The target is the small peptidoglycan-associated lipoprotein from Paenibacillus: MRKLLLLALLVTLITGCSSNDREKAIDYLVKNQTNDVTVIVFGDKPSERSYIIDLQKNLQYINENLRTDNPIANVSYIDVSEKQQYNLEEIFKIQTYPHIIVFEKNQIVLEAQTPDEIVRFYEKEK

The starting binder is a nanobody, numbered sequentially along its chain: QVQLQESGGGLVQAGGSLRLSCAASGSISNFNILTWYRQAPGKQREWVATMFMNSIIDYASSVEGRFTLSRDNAKNTVYLQMNSLKPEDTAVYYCNLEHIGKEYWGQGTQVTVSS

Here is the predicted structure of the unmutated complex.
């Protein structure tokens, strides 16, 4: 876990030629958060009802069983087909949708496609 | 802790309009599901409309075309605009918010439509 976080930090520093836009985009995505975890779902169209419900249930499971002391509350869905302040697809190299990025503070700790992957991530930390 | 406050109910003649408000207190991400229900005396609670986050809106067939959901994010408030009201719209209207498995209810606001 720590070695992966250090590797992600090093990759960010190595790609520093666009670091200003990436840091600004991350700050934008996690801003105004009092919780240390932020979940961003990227879609290429408005979200489907079933996906929203599935994500709610998976995050509920995490909050009730795995992160009872520090529940996840900061969750957003971003439709990249709408006008965005940053080119998020290029910055995060998003190729398939839906795409999930989980931040702990300003650090990416998980990239996933399904809500269930978030559950499995926090189960391993348990 | 999230609390919901409905307002905007009252007495109106058939064909009239009312706008209900559901104001949420506390800090809530926009990843929520907000639903209006209504309940007339002696009847089961009836689904009226649901807003998934700020975008997807579903209406019950009995109100579609007459009722409109909207949201003011700056005020953390969802509105139910009710037009062309009918006596059968008479009920206590409740807002419900679901955020990551937590469910919150308002106390309800009475809407009475006279003929």
């Amino acid at each position: 876990m720590r070695k992966l976080l250090l590797l992600a930090l090093l990759v960010t520093l190595i790609t520093g030629c666009s670091s200003n836009d990436r840091e600004k985009a991350i700050d934008y995505l996690v801003k105004n958060q009092t919780n240390d975890v932020t979940v961003i779902v990227f879609g290429d169209k408005p979200s489907e009802r079933s996906y929203i419900i599935d994500l709610q249930k998976n995050l509920q499971y995490i909050n009730e069983n795995l992160r009872t002391d520090n529940p996840i509350a900061n969750v957003s869905y971003i439709d990249v087909s709408e006008k965005q302040q940053y080119n998020l697809e290029e910055i995060f190299k998003i190729q398939t949708y839906p795409h999930i990025i989980v931040f702990e503070k300003n650090q990416i700790v998980l990239e996933a496609q399904t809500p269930d992957e978030i559950v499995r991530f926090y189960e391993k930390e348990k | 802790q999230v609390q919901l406050q409905e307002s905007g109910g009252g007495l109106v003649q058939a064909g009239g309009s009312l706008r209900l408000s559901c104001a949420a207190s506390g800090s809530i991400s926009n990843f929520n599901i907000l639903t209006w229900y209504r309940q007339a005396p002696g009847k089961q609670r009836e689904w009226v409309a649901t807003m998934f986050m700020n975008s997807i809106i579903d209406y019950a067939s009995s109100v579609e075309g007459r009722f409109t959901l909207s949201r003011d994010n700056a005020k953390n408030t969802v509105y139910l605009q009710m037009n062309s009201l009918k006596p059968e719209d008479t009920a206590v209207y409740y807002c419900n918010l679901e955020h990551i498995g937590k469910e919150y209810w308002g106390q309800g606001t009475q809407v009475t439509v006279s003929s």

All structures and binding effects described here are computed predictions, not experimental measurements.

For F to N at position 31, in the binder's CDR1, the model expects binding to fall sharply from that of the starting design, which serves as the reference. F31 lies against target helix residues I52, L55 and Q56 and strand residue V75, whereas the variant cannot be placed reliably on the target. A small polar amide is probably a poor substitute for a ring on this largely hydrophobic patch. The edit is dropped.

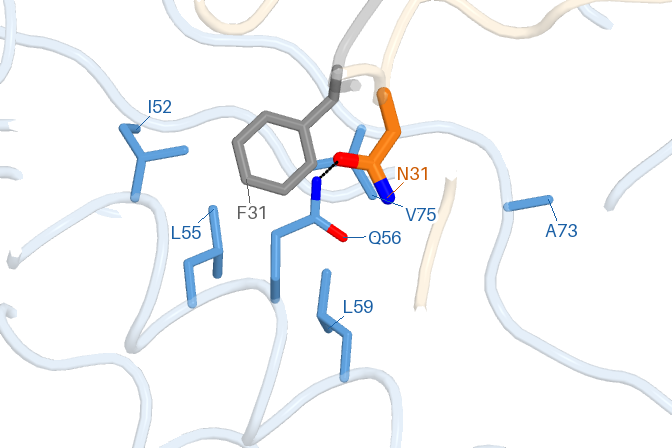
F to N at binder position 31, with the old side chain gray, the new one orange and target residues I52, L55, Q56 and V75 blue. In every panel, a dashed line is a polar contact in that particular model; the text goes by what most predictions agree on, which may be fewer bonds.

With E to L at position 98, in CDR3, predicted affinity improves over the reference. The backbone of E98 hydrogen-bonds to target Q56, while L98 only grazes that residue. Elsewhere, binder S29 gains a hydrogen bond to the backbone of target V75, and binder I100 loses contact with target Q60. The leucine's own contacts do not explain the gain, which may come from removing a charge or shifting how the loops sit. This variant becomes the reference.

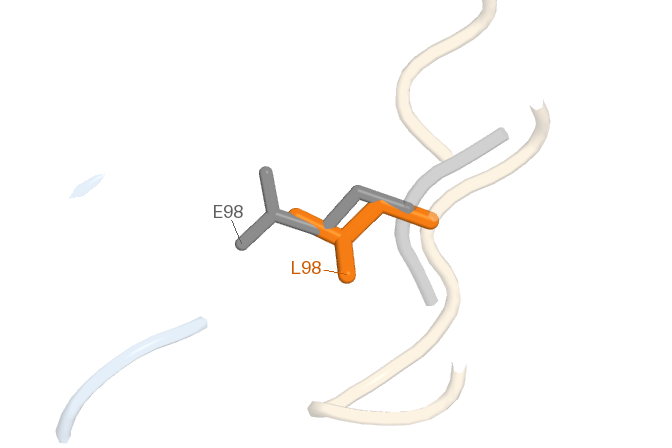
E to L at binder position 98, with no target residue near enough to be drawn.

Under I to G at position 56, H to N at position 99 and I to V at position 100, the modelled interaction is essentially undisturbed. In CDR2, position 56 gives up its contact with target E48. In CDR3, position 99 lets go of target A73, and the shorter V100 no longer reaches target L59, though it keeps A73, V75 and the backbone bond to Q56. The lost contacts may be dispensable, or offset by new ones from binder F31 and N54. The reference is unchanged.

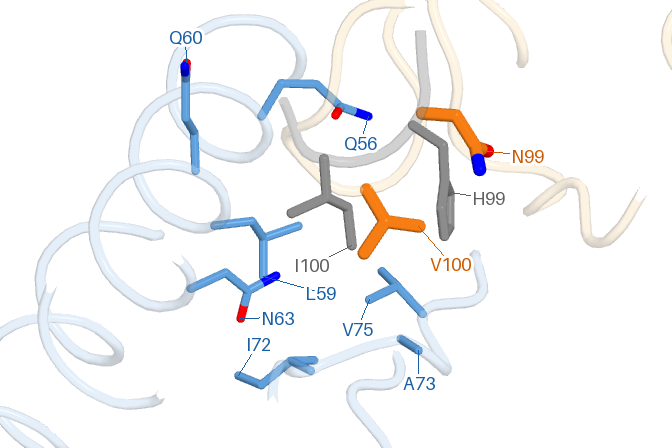
I to V at binder position 100 and H to N at position 99, with target Q56, L59, A73 and V75.

For H to N at position 99 alone, the model expects binding to hold. H99 rests against target A73 and hydrogen-bonds to its backbone, while N99 merely brushes target Q56. Binder F31 gains a backbone hydrogen bond to that same glutamine. The histidine's contacts therefore seem minor or easily compensated. The edit is not adopted here.

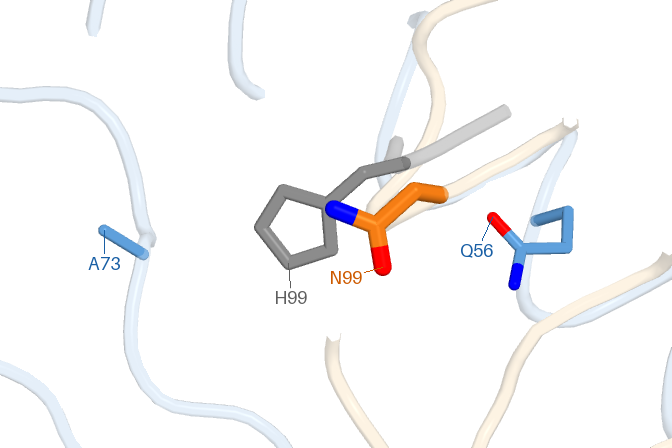
H to N at binder position 99, with target Q56 and A73.

With S to I at position 29, S to G at position 55 and D to Y at position 58, predicted affinity drops far below the reference. Beforehand, binder S29 bonds to the backbone of target V75, binder S55 hardly meets target P46, and binder D58, in CDR2, forms a salt bridge with target R49. Afterwards, the model finds no dependable binding arrangement. Losing either polar link could be responsible, but this variant cannot separate the edits. None is kept.

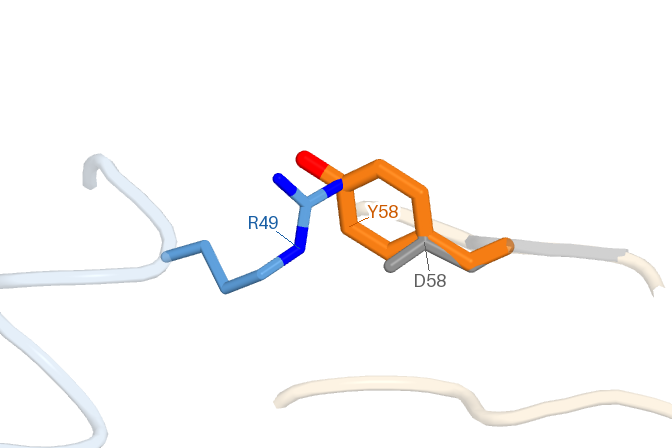
D to Y at binder position 58 near target R49, with the variant overlaid on the reference pose.

Due to F to Y at position 31, the predicted interaction is undermined. Y31 retains target I52, L55 and V75, adds V41, S76 and Y77, and meets Q56 through a backbone hydrogen bond instead of packing. Broader contact is thus no guarantee of a better design. A likely cost is placing a hydroxyl among hydrophobic side chains, consistent with the poor showing of polar asparagine here. F31 stays.

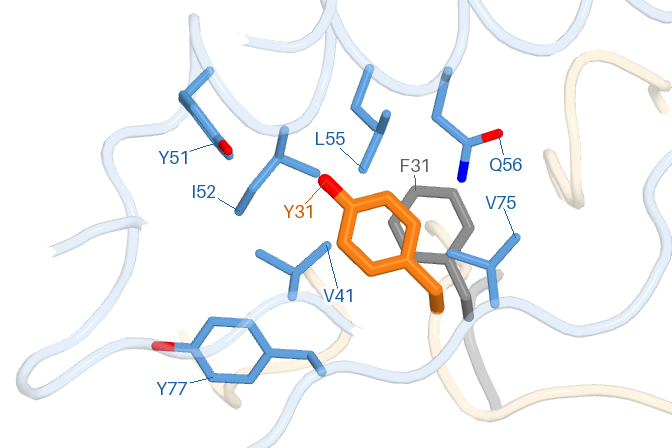
F to Y at binder position 31, among target V41, I52, L55, Q56, V75 and Y77.

For M to P at position 53, I to G at position 56 and H to N at position 99, the model expects binding to rise. P53 touches target I52 and Y77 just as methionine does, while G56 and N99 again shed contacts with target E48 and A73. Binder F31 now also reaches target V41 and Y77 and bonds through its backbone to Q56. Proline may help by restraining CDR2, since the other edits have appeared in neutral variants, but it is not tested alone. All three edits enter the reference.

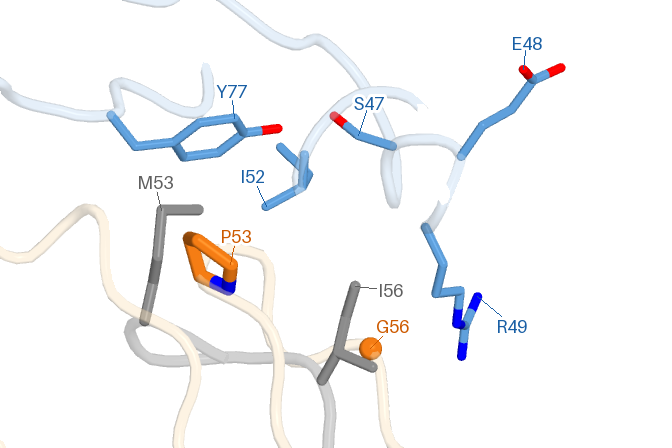
M to P at binder position 53 and I to G at position 56, with target S47, E48, R49, I52 and Y77.

With N to T at position 30, N to I at position 32 and F to H at position 52, computed affinity is greatly diminished. In the reference, N30 lies against target Y77 and bonds to its backbone, N32 skims target Q56, and F52 in CDR2 covers target R49, I52 and I53. The variant has no trustworthy placement. A smaller, more polar ring may suit those isoleucines poorly, though the CDR1 edits could matter as much. All are discarded.

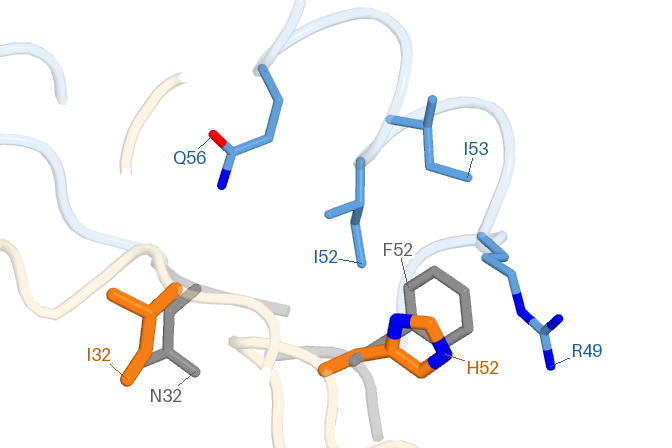
F to H at binder position 52 and N to I at position 32, with target R49, I52, I53 and Q56.

Due to N to D at position 54, G to D at position 56 and I to K at position 100, the modelled interaction is severely undermined. D54 stays against target Y77 and bonds to the backbone of S47, and D56 meets target P46. K100 keeps target A73 and the backbone bond to Q56 but loses L59 and V75. A charge on that hydrophobic surface is a plausible cause, as is new acidity near target E48. The reference stands.

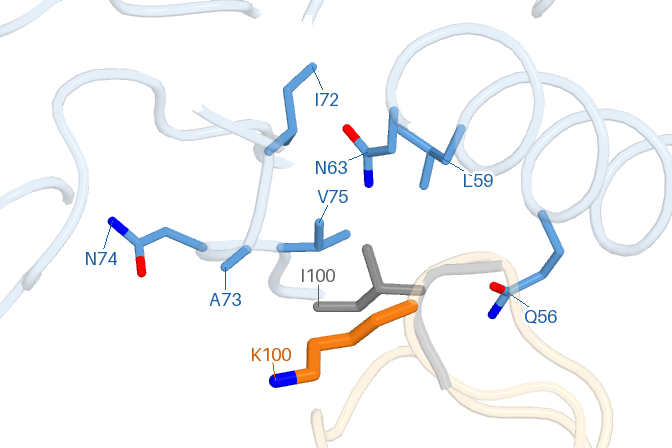
I to K at binder position 100, with target Q56, L59, N63, A73 and V75.

For S to N at position 29, F to L at position 52 and P to D at position 53, the model expects binding to fall steeply. The original residues engage the target's V75 backbone, its helix at R49, I52 and I53, and its Y77. No convincing complex emerges for the variant. Removing a ring and adding a carboxylate beside target I52 may spoil the hydrophobic fit, but no single edit can be blamed. None carries forward.

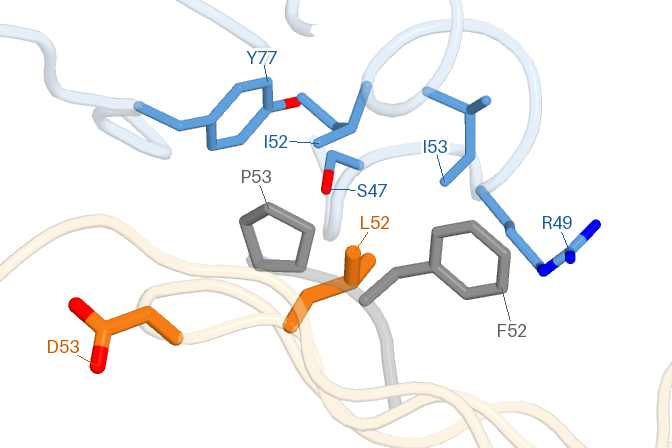
F to L at binder position 52 and P to D at position 53, with target R49, I52, I53 and Y77.

With I to D at position 57, in CDR2, predicted affinity improves over the reference. Both residues make only glancing contact with target R49, so direct packing does not explain the result. An extra negative charge near the arginine may help at a distance. The interface also adjusts: binder S29 and N30 settle against target V75 and S76, binder N54 trades packing for a hydrogen bond at target S47, and binder F31 loses packing against target Q56 and V75. D57 joins the reference.

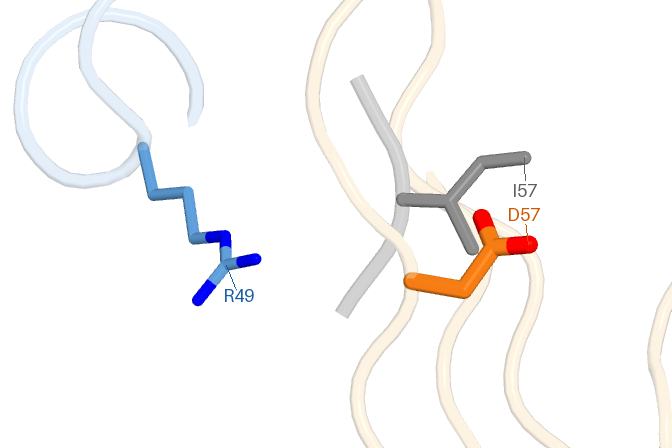
I to D at binder position 57, with target R49.

Due to S to I at position 29, F to L at position 31 and N to Q at position 54, the computed interaction is much weakened. I29 loses target V75 and only brushes target K31 and N32, L31 holds no consistent contact, and binder N30 releases target Y77. Q54 still engages target S47 and Y77 and adds D79. The damage appears concentrated in CDR1, although the edits are not separated. The variant is set aside.

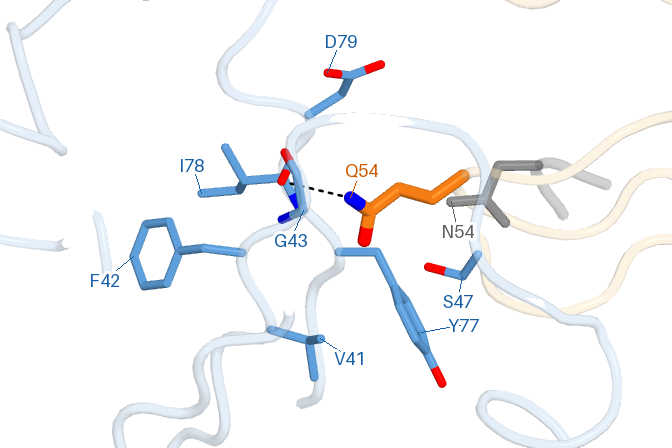
N to Q at binder position 54, with target V41, S47, Y77 and D79.

For G to L at position 56, the model expects binding to fall. In the current reference, the G56 backbone hydrogen-bonds to target R49. Leucine loses that bond and offers only faint contact with target P46 and R49. Glycine may permit a backbone shape that suits the loop now that it holds P53 and D57. Such dependence on context would fit the earlier variant in which removing isoleucine here, alongside other edits, makes little difference. G56 stays.

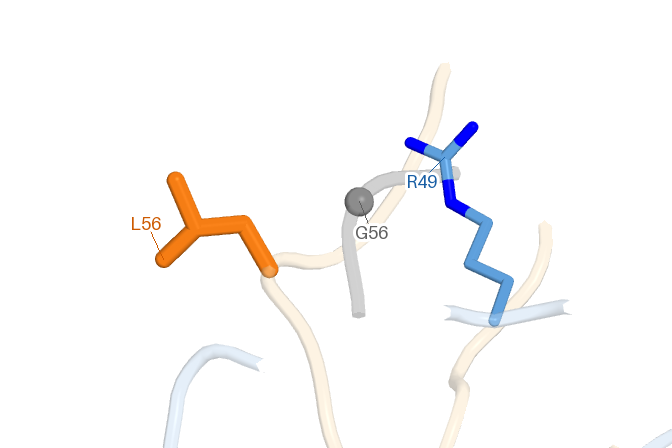
G to L at binder position 56, with target R49.

With F to Q at position 52, predicted affinity is far below the reference. Q52 still touches target R49 and I52 but loses I53, and a new contact between binder T50 and target R49 does not make up for it. A flexible amide probably cannot replace a broad nonpolar face against this helix. This also suggests that losing F52 contributes to the poor results of the variants carrying histidine or leucine here. F52 is retained.

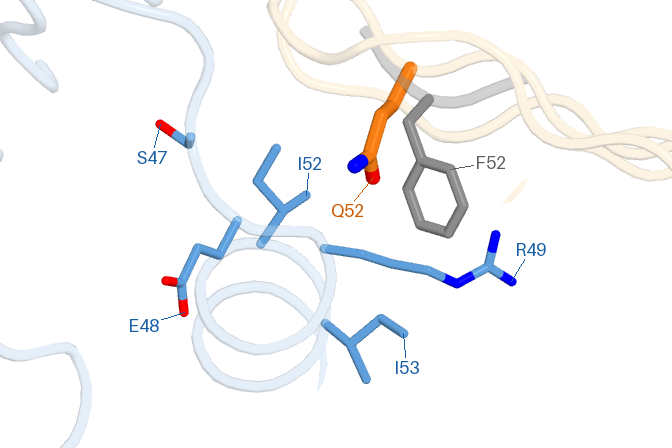
F to Q at binder position 52, with target S47, E48, R49, I52 and I53.

Due to D to Y at position 58 alone, the modelled interaction is badly undermined. D58 pairs with target R49, and with tyrosine the model cannot settle on a bound position. The lost salt bridge is the likeliest reason, though the ring's bulk may add to it. This edit could also be enough to explain the earlier combined variant that contains it. D58 remains.

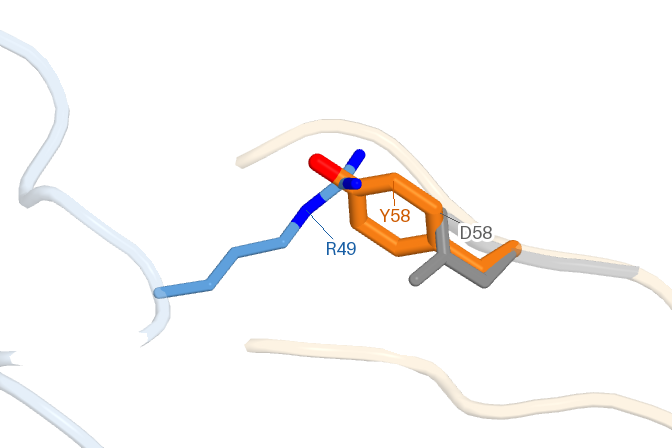
D to Y at binder position 58, superimposed on the reference pose beside target R49.

For S to D at position 29, N to T at position 54 and N to S at position 99, the model expects binding to fall a long way. D29 still touches target V75 but bonds to Q56 instead of the V75 backbone. T54 keeps the bond to the target's S47 backbone while losing those to the S47 and Y77 side chains. Position 99 stays marginal. The altered hydrogen bonds at positions 29 and 54 are the likelier causes, with neither isolated. These edits are dropped.

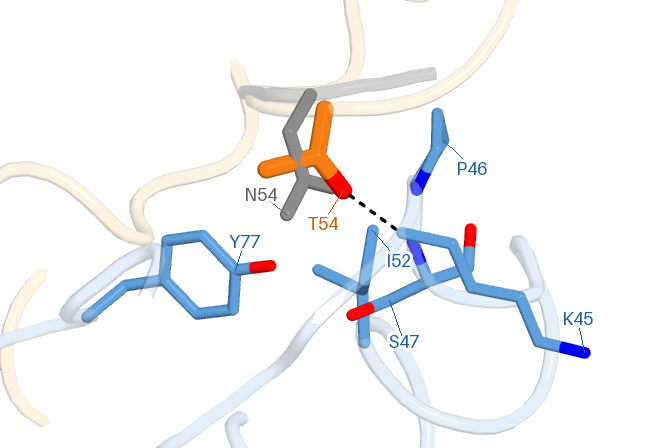
N to T at binder position 54, with target P46, S47, I52 and Y77.

The best design is the reference that combines M to P at position 53, I to G at position 56, I to D at position 57, E to L at position 98 and H to N at position 99. It is predicted to bind far better than the starting design, and its interface is modelled with confidence.

Its sequence is: QVQLQESGGGLVQAGGSLRLSCAASGSISNFNILTWYRQAPGKQREWVATMFPNSGDDYASSVEGRFTLSRDNAKNTVYLQMNSLKPEDTAVYYCNLLNIGKEYWGQGTQVTVSS

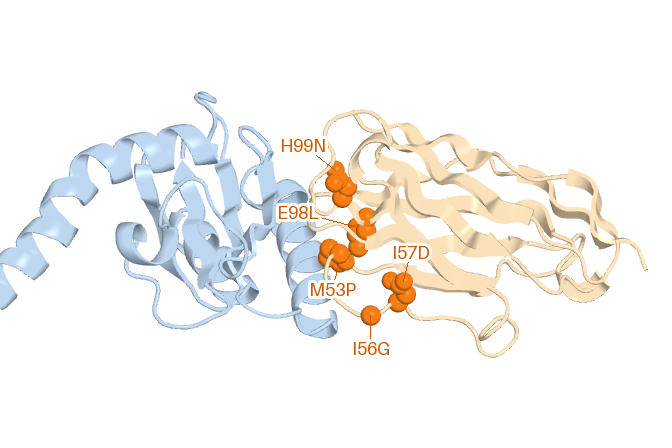
The whole final complex, with the target pale blue, the binder pale orange and side chains that differ from the start as orange spheres.

The predictions favor a binder that covers the target's hydrophobic helix and strand surface and pairs an acid with target R49. The clearest requirements are binder F31 against target V41, I52, L55 and Y77, binder F52 against target R49, I52 and I53, and binder D58 for the salt bridge. Single edits also favor glycine over leucine at position 56, aspartate over isoleucine at 57 and leucine over glutamate at 98.

On the weaker evidence of combined edits, the predictions favor proline at binder position 53, an aliphatic side chain at 100 facing target A73 and V75, and the small, neutral hydrogen-bonding residues S29, N30 and N54 facing target V75, Y77 and S47. Binder position 99 accepts histidine or asparagine. The changes to avoid are polar replacements for either phenylalanine, even tyrosine at 31, a bulky side chain at 56 in the final loop, and tyrosine in place of the acid at 58. New charges at 29, 53, 54, 56 or 100 are also suspect, since each appears only in variants predicted to bind far more weakly.